The target is a mobile element protein from Betaproteobacteria, or possibly one domain of it. Its binding site is formed largely by helices and loops toward the C-terminal end, with neighboring strands.

Target sequence: MNCTAVGVDIAKHVFQVHYIDQETGEIVNKPIKRAQFLEHFANRARCLIGMEACGGAHHWARQLVKMGHEVRLIPAEFAKAFNIRNKNDAADARAIWLAVQQPGK

The starting binder is a helical miniprotein of 73 residues: SFFSKRVLRLMKKLSDDQRDDVLDIMVQEMKANPGMDKKGWAKFSEATIRVIEEALRGRPKAELREMMRELLQ

Predicted structure:
Amino acid sequence: MNCTAVGVDIAKHVFQVHYIDQETGEIVNKPIKRAQFLEHFANRARCLIGMEACGGAHHWARQLVKMGHEVRLIPAEFAKAFNIRNKNDAADARAIWLAVQQPGK
Amino acid sequence: SFFSKRVLRLMKKLSDDQRDDVLDIMVQEMKANPGMDKKGWAKFSEATIRVIEEALRGRPKAELREMMRELLQ
């Protein structure tokens, strides 16, 4: 079964997501309000979700795993190299989307 | 691997605009080639290094994209 890969940039009020829409083949890069984040992933097909390994990431990872998703926490040094300096949430989510797709061990 | 120390160091040297160009090229290639195995990722990583090096020399995005495609053939 093909999993949709999703890159997630966690922030105080708004999470940025980056993925390829399976129906249209187009890139989706959009903000989701913190309060709506888990609902966005509820009752949808299993995703491979990448998030930077930072403060609150473990909480969100546990909730997403309970829903049946796979979550990979990306080391902060890798995410930082790709664009975090500029505080550009769209670019951070894009970089995490790239990182999460690296084949495992 | 995709996140080798060399790739990380080179990405940090790029200007914001150069980094954005390189990341867009990588995204488009990943989108076109989903589900790469370890050999594919190694090739992708090597091509990325070469593209970053040419971006640092000031090559325009269109030439970088063409170069990436040629390296991945």

All structures and outcomes here are computed predictions of the interface, not laboratory measurements. Each design makes one mutation in the working design, the best so far, which is initially the starting binder.

## Design 1: Met26

What happens with histidine in place of Met26, in the binder's second helix?

Predicted binding is much weaker, and the mutation is dropped. Methionine packs against the target's Leu98, whereas the histidine design has no reliable bound pose. A rigid, polar ring probably makes a poor partner for this greasy surface.

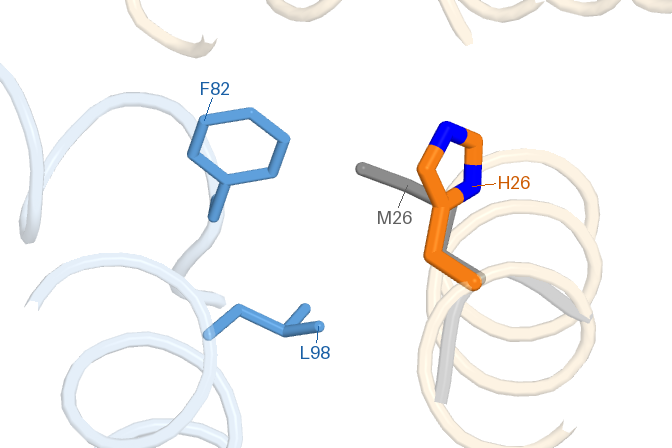
Histidine in place of Met26 near the target's Phe82 and Leu98, with the old side chain gray, the new one orange and target residues blue. The close-ups each come from a single predicted structure, whose polar contacts are dashed; some don't hold up in repeat predictions, and the text doesn't count them.

## Design 2: Lys12

How does the binder fare with tryptophan in place of Lys12, in its first helix?

Its predicted binding is weaker, so lysine stays. Lysine rests on the target's Ala81, and tryptophan reaches both Ala81 and Lys80. Elsewhere, a backbone hydrogen bond to the target's Gln102 appears, but packing on its Arg94 and Pro103 is lost. The added bulk may unsettle the wider fit.

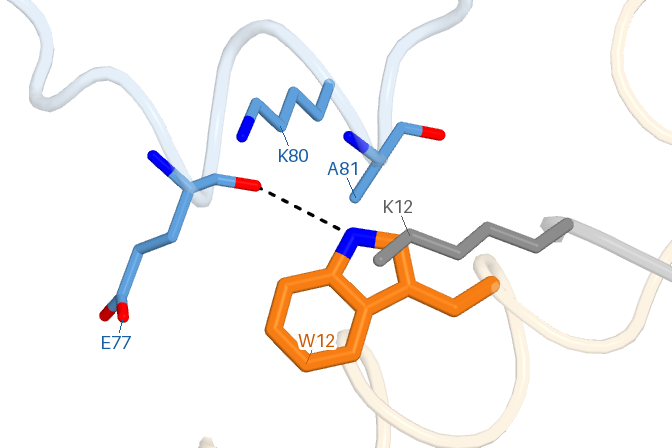
Tryptophan in place of Lys12, with the target's Glu77, Lys80 and Ala81.

## Design 3: Trp41

What does glutamate in place of Trp41 do in the third helix?

It makes predicted binding much weaker and is not kept. Tryptophan lies across the target's Gln101, Gln102 and Pro103, and with glutamate the binder finds no convincing placement. A smaller, charged side chain presumably cannot replace that broad ring surface.

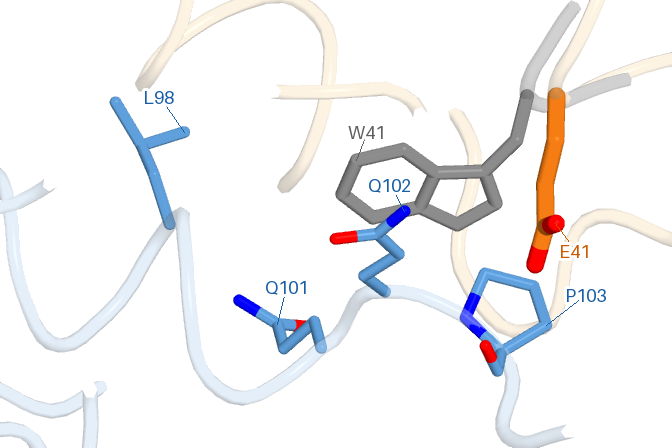
Glutamate in place of Trp41, overlaid on the earlier pose beside the target's Gln101, Gln102 and Pro103.

## Design 4: Phe3

What follows from leucine in place of Phe3, in the N-terminal loop?

Predicted binding weakens, and phenylalanine remains. Leucine keeps the contacts with the target's Phe78, Phe82 and Ala99, and adds packing and a backbone hydrogen bond to Gln102. However, the binder's Phe2 leaves Ala99 and its Lys38 leaves Pro103. A flat ring may suit this aromatic patch better than a branched chain.

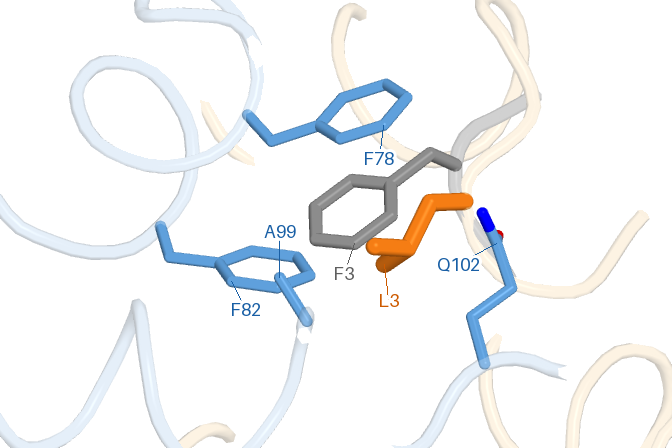
Leucine in place of Phe3, with the target's Phe78, Phe82, Ala99 and Gln102.

## Design 5: Phe2

In the same loop, what is the effect of glutamine in place of Phe2?

Weaker binding is predicted, so the working design stands. Phenylalanine packs against the target's Phe82, Leu98 and Ala99, while glutamine only grazes Gly104. The binder shifts, and its Lys12 gains a salt bridge to the target's Glu77, apparently too little to repay the lost hydrophobic contact.

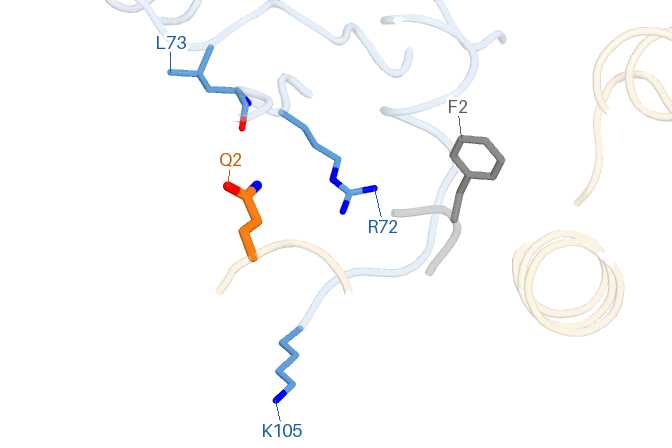
Glutamine in place of Phe2, with the old binder overlaid on the new pose near the target's Arg72, Leu73 and Lys105.

## Design 6: Asp20

How does histidine in place of Asp20, in the second helix, affect the design?

Predicted binding becomes weaker, and aspartate is retained. Aspartate forms a salt bridge with the target's Arg94, and histidine instead leans on Ile84. Being mostly uncharged, histidine cannot balance the arginine's positive charge, which likely accounts for the decline.

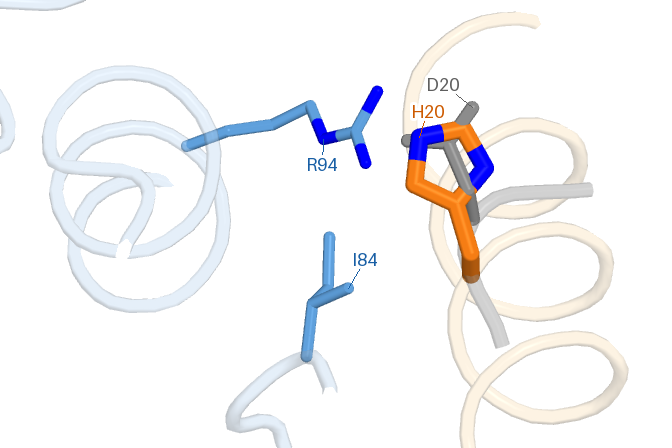
Histidine in place of Asp20, with the target's Ile84 and Arg94.

## Design 7: Phe2

What about alanine in place of Phe2?

This design has weaker predicted binding and is set aside. Alanine makes no lasting contact to replace the ring's packing on the target's Phe82, Leu98 and Ala99. The pose moves, gaining the salt bridge to the target's Glu77 but losing the one to Arg94. Together with glutamine, this suggests that the ring helps seat the binder.

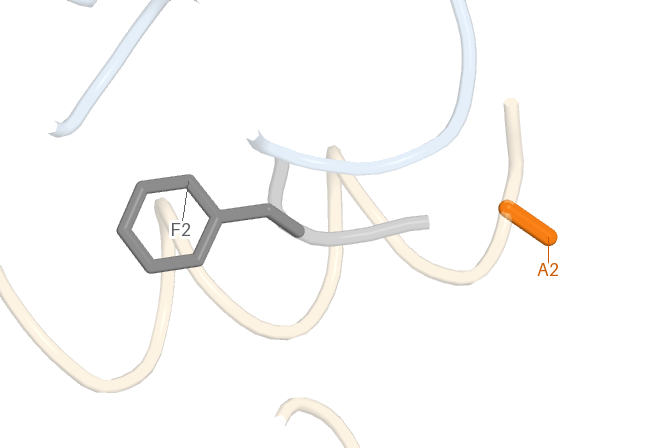
Alanine in place of Phe2, with the old binder overlaid on the new pose and no target residue near enough to draw.

## Design 8: Lys12

What results from phenylalanine in place of Lys12?

Much weaker binding is predicted, and the mutation is discarded. Lysine touches the target's Ala81, but this design cannot be placed on the target with confidence. Both aromatic replacements remove charge and flexibility, either of which may matter. The contacts do not explain why phenylalanine fares worse than tryptophan.

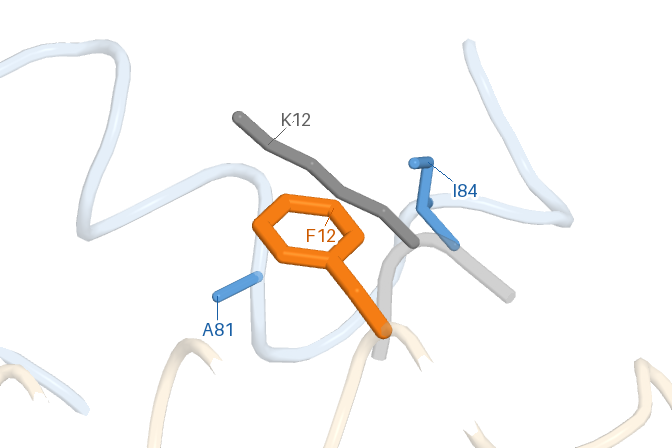
Phenylalanine in place of Lys12, with the target's Ala81 and Ile84.

## Design 9: Lys12

And how does asparagine in place of Lys12 compare?

Predicted binding is weaker, so lysine again stays. The shorter side chain only brushes the target's Ala81, and the binder's Lys38 loses its contact with Pro103. Bulk alone therefore cannot explain the results here. Lysine's combination of reach, flexibility and positive charge, near the target's Glu77, may be what counts.

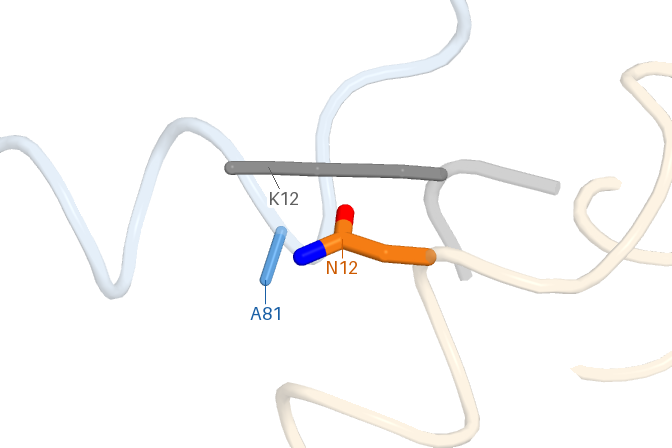
Asparagine in place of Lys12, beside the target's Ala81.

## Design 10: Met30

What comes of phenylalanine in place of Met30, in the second helix?

Predicted binding is about the same, and the working design keeps methionine. Both side chains pack against the target's Trp97, Leu98 and Gln101. This spot seems to accept either large hydrophobic residue, with no evident advantage from the ring.

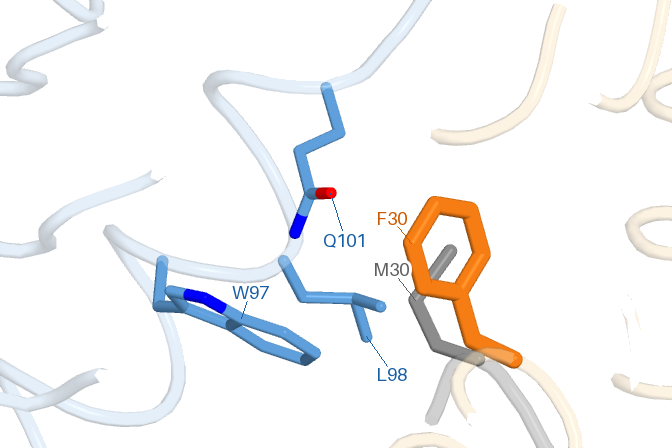
Phenylalanine in place of Met30, with the target's Trp97, Leu98 and Gln101.

## Design 11: Arg19

What does lysine in place of Arg19 do in the second helix?

It makes predicted binding stronger, and this becomes the working design. Arginine rests on the target's Phe82. Lysine instead donates hydrogen bonds to the backbone of Ala81 and Asn83 and packs against Ile84, while the binder's Asp16 gains a hydrogen bond to the backbone of the target's Arg85.

The charge is unchanged, so shape probably matters: lysine's compact tip may fit among the carbonyl oxygens at the end of the target's helix better than arginine's broad, flat one.

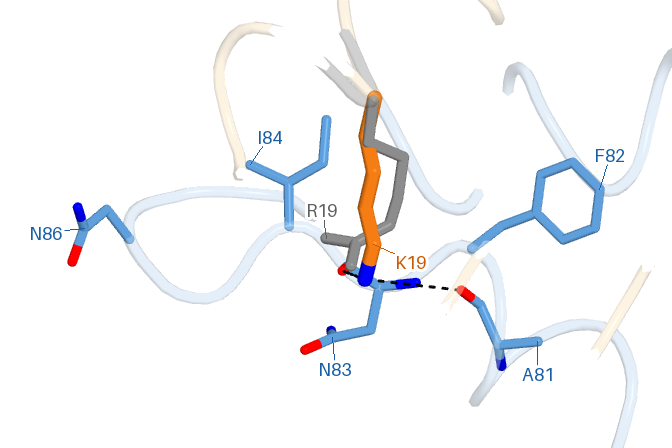
Lysine in place of Arg19, with the target's Ala81, Phe82, Asn83 and Ile84.

## Design 12: Met30

With Lys19 carried forward, what is the effect of leucine in place of Met30?

Predicted binding is weaker, so methionine remains. Leucine still meets the target's Trp97 and Leu98 but no longer reaches Gln101. Methionine and phenylalanine both span this patch, suggesting that reach matters as well as hydrophobicity.

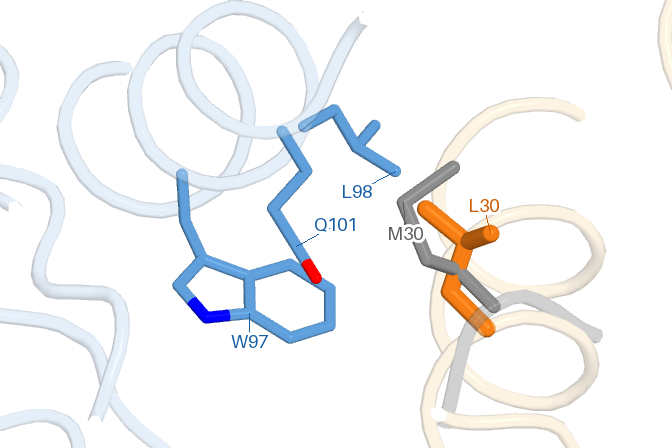
Leucine in place of Met30, with the target's Trp97, Leu98 and Gln101.

## Design 13: Phe2

How does the design respond to tyrosine in place of Phe2?

Predicted binding is essentially unchanged, and the mutation is not adopted. In the current working design, Phe2 lies against the target's Phe78 and Phe82. Tyrosine instead packs on Ile74, Pro75, Ala99 and Gln102, hydrogen bonds to the backbone of Leu73, and bonds to Gln102 through its own backbone. The new contacts seem merely to offset the old, though the result again suggests that an aromatic ring suits this position.

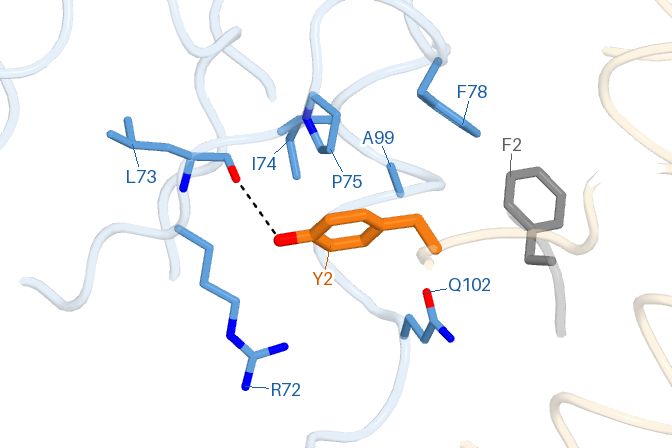
Tyrosine in place of Phe2, with the old binder overlaid on the new pose near the target's Leu73, Ile74, Pro75, Ala99 and Gln102.

## Design 14: Lys38

What happens with methionine in place of Lys38, in the third helix?

The prediction is for weaker binding, and lysine is kept. Both residues pack against the target's Pro103, and no other contact changes, so the contacts leave this result unexplained.

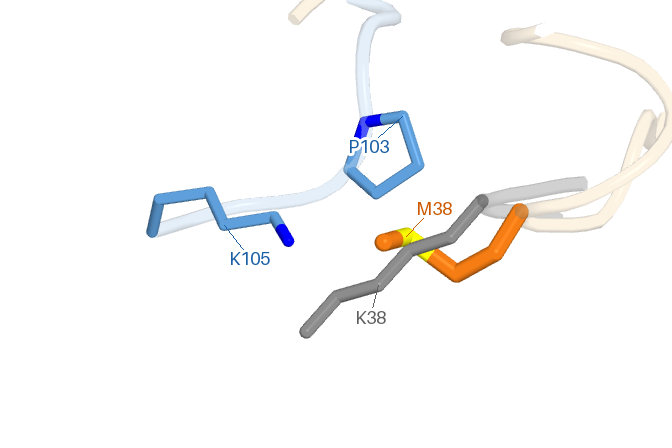
Methionine in place of Lys38, with the target's Pro103 and Lys105.

## Design 15: Val27

What does leucine in place of Val27 mean for the second helix's fit?

Predicted binding is much weaker, so valine stays. Valine nestles among the target's Arg94, Trp97 and Leu98, while the leucine design yields no dependable pose. Both are hydrophobic, so the likely problem is that the longer side chain crowds a snug space.

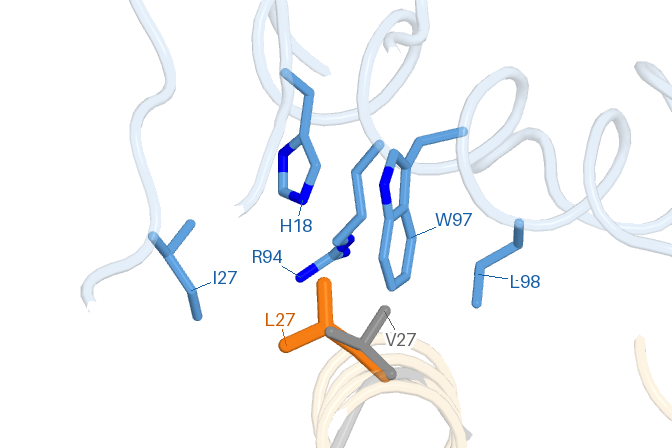
Leucine in place of Val27, with the target's Arg94, Trp97 and Leu98.

## Design 16: Phe3

How does methionine in place of Phe3 fare?

It gives weaker predicted binding and is left out. In the working design, phenylalanine contacts the target's Ile74, Phe78, Ala99 and Gln102. Methionine keeps Phe78 and Gln102 and picks up Phe82, but loses Ile74 and Ala99. As with leucine, a hydrophobic chain appears to be an incomplete substitute for the ring.

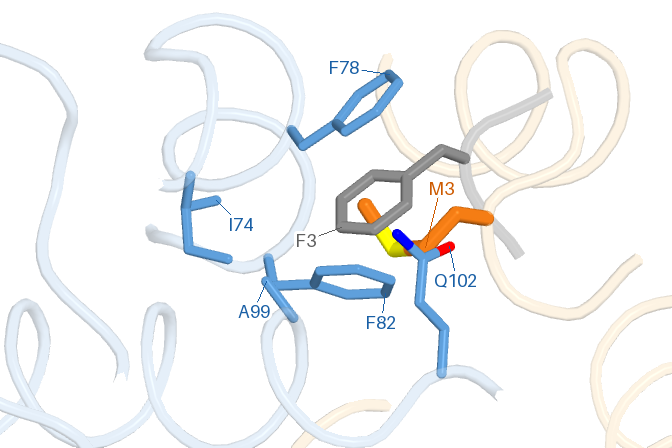
Methionine in place of Phe3, with the target's Ile74, Phe78, Phe82, Ala99 and Gln102.

## Design 17: Met36

What follows from glycine in place of Met36, in the loop between the second and third helices?

Predicted binding is much stronger, and the mutation joins the working design. Methionine hardly meets the target's Pro103, whereas glycine makes a backbone-to-backbone hydrogen bond with the target's Cys3. The binder shifts, forming similar bonds from its Phe2 to the target's Gly104 and from its Ser4 to Gln102. Its Val7 also gains packing on Phe82, though some contacts with Ala81, Ile84 and Ala99 are lost.

Glycine has no side chain and allows unusual backbone angles, which may let the loop approach closely enough for this new arrangement.

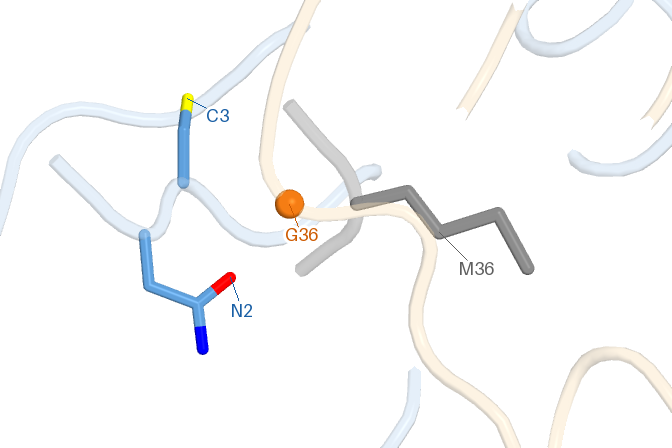
Glycine in place of Met36, with the old binder overlaid on the new pose beside the target's Asn2 and Cys3.

## The resulting binder

The best design overall carries lysine in place of Arg19 and glycine in place of Met36. Its modelled interface is confident, and its predicted binding is much stronger than that of the starting binder.

Final sequence: SFFSKRVLRLMKKLSDDQKDDVLDIMVQEMKANPGGDKKGWAKFSEATIRVIEEALRGRPKAELREMMRELLQ

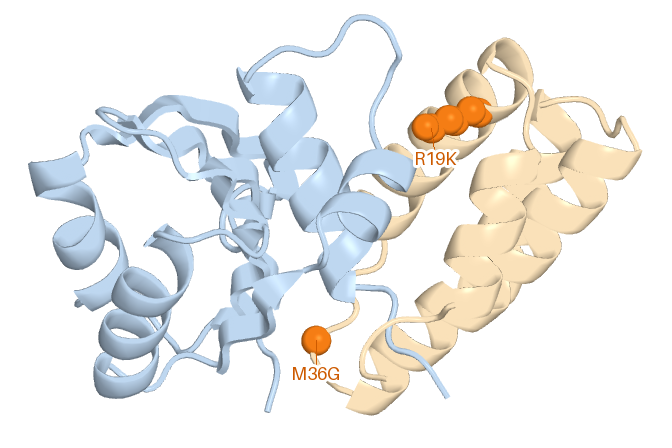
The final complex, with the target pale blue, the binder pale orange and side chains that differ from the start as orange spheres.

## What the target wants

The predictions favor hydrophobic side chains of well-matched size over the target's Phe78, Phe82, Trp97 and Leu98. On the binder, that means phenylalanine at position 3, methionine at 26, a compact valine at 27, and methionine or phenylalanine at 30. Trp41 supplies a broad ring against the target's Gln101 and Pro103. An aromatic residue is favored at position 2, although that evidence predates the final pose, where Phe2 binds through its backbone.

Around this core, the predictions favor well-placed polar contacts. The binder's Lys19 bonds to the backbone of the target's Ala81 and Asn83, and Gly36 pairs with the backbone of the target's Cys3. In the final model, the binder's Lys12, Asp16 and Lys31 form salt bridges with the target's Glu77, Arg85 and Glu26, respectively. Asp20 and Lys38 are each preferred to the one alternative tried, though neither is among the final contacts.

The changes to avoid, according to the predictions, are polar or charged residues at binder positions 26 and 41, extra bulk at 27, shorter reach at 30, loss of the ring at 2 or 3, and aromatic or short replacements for Lys12.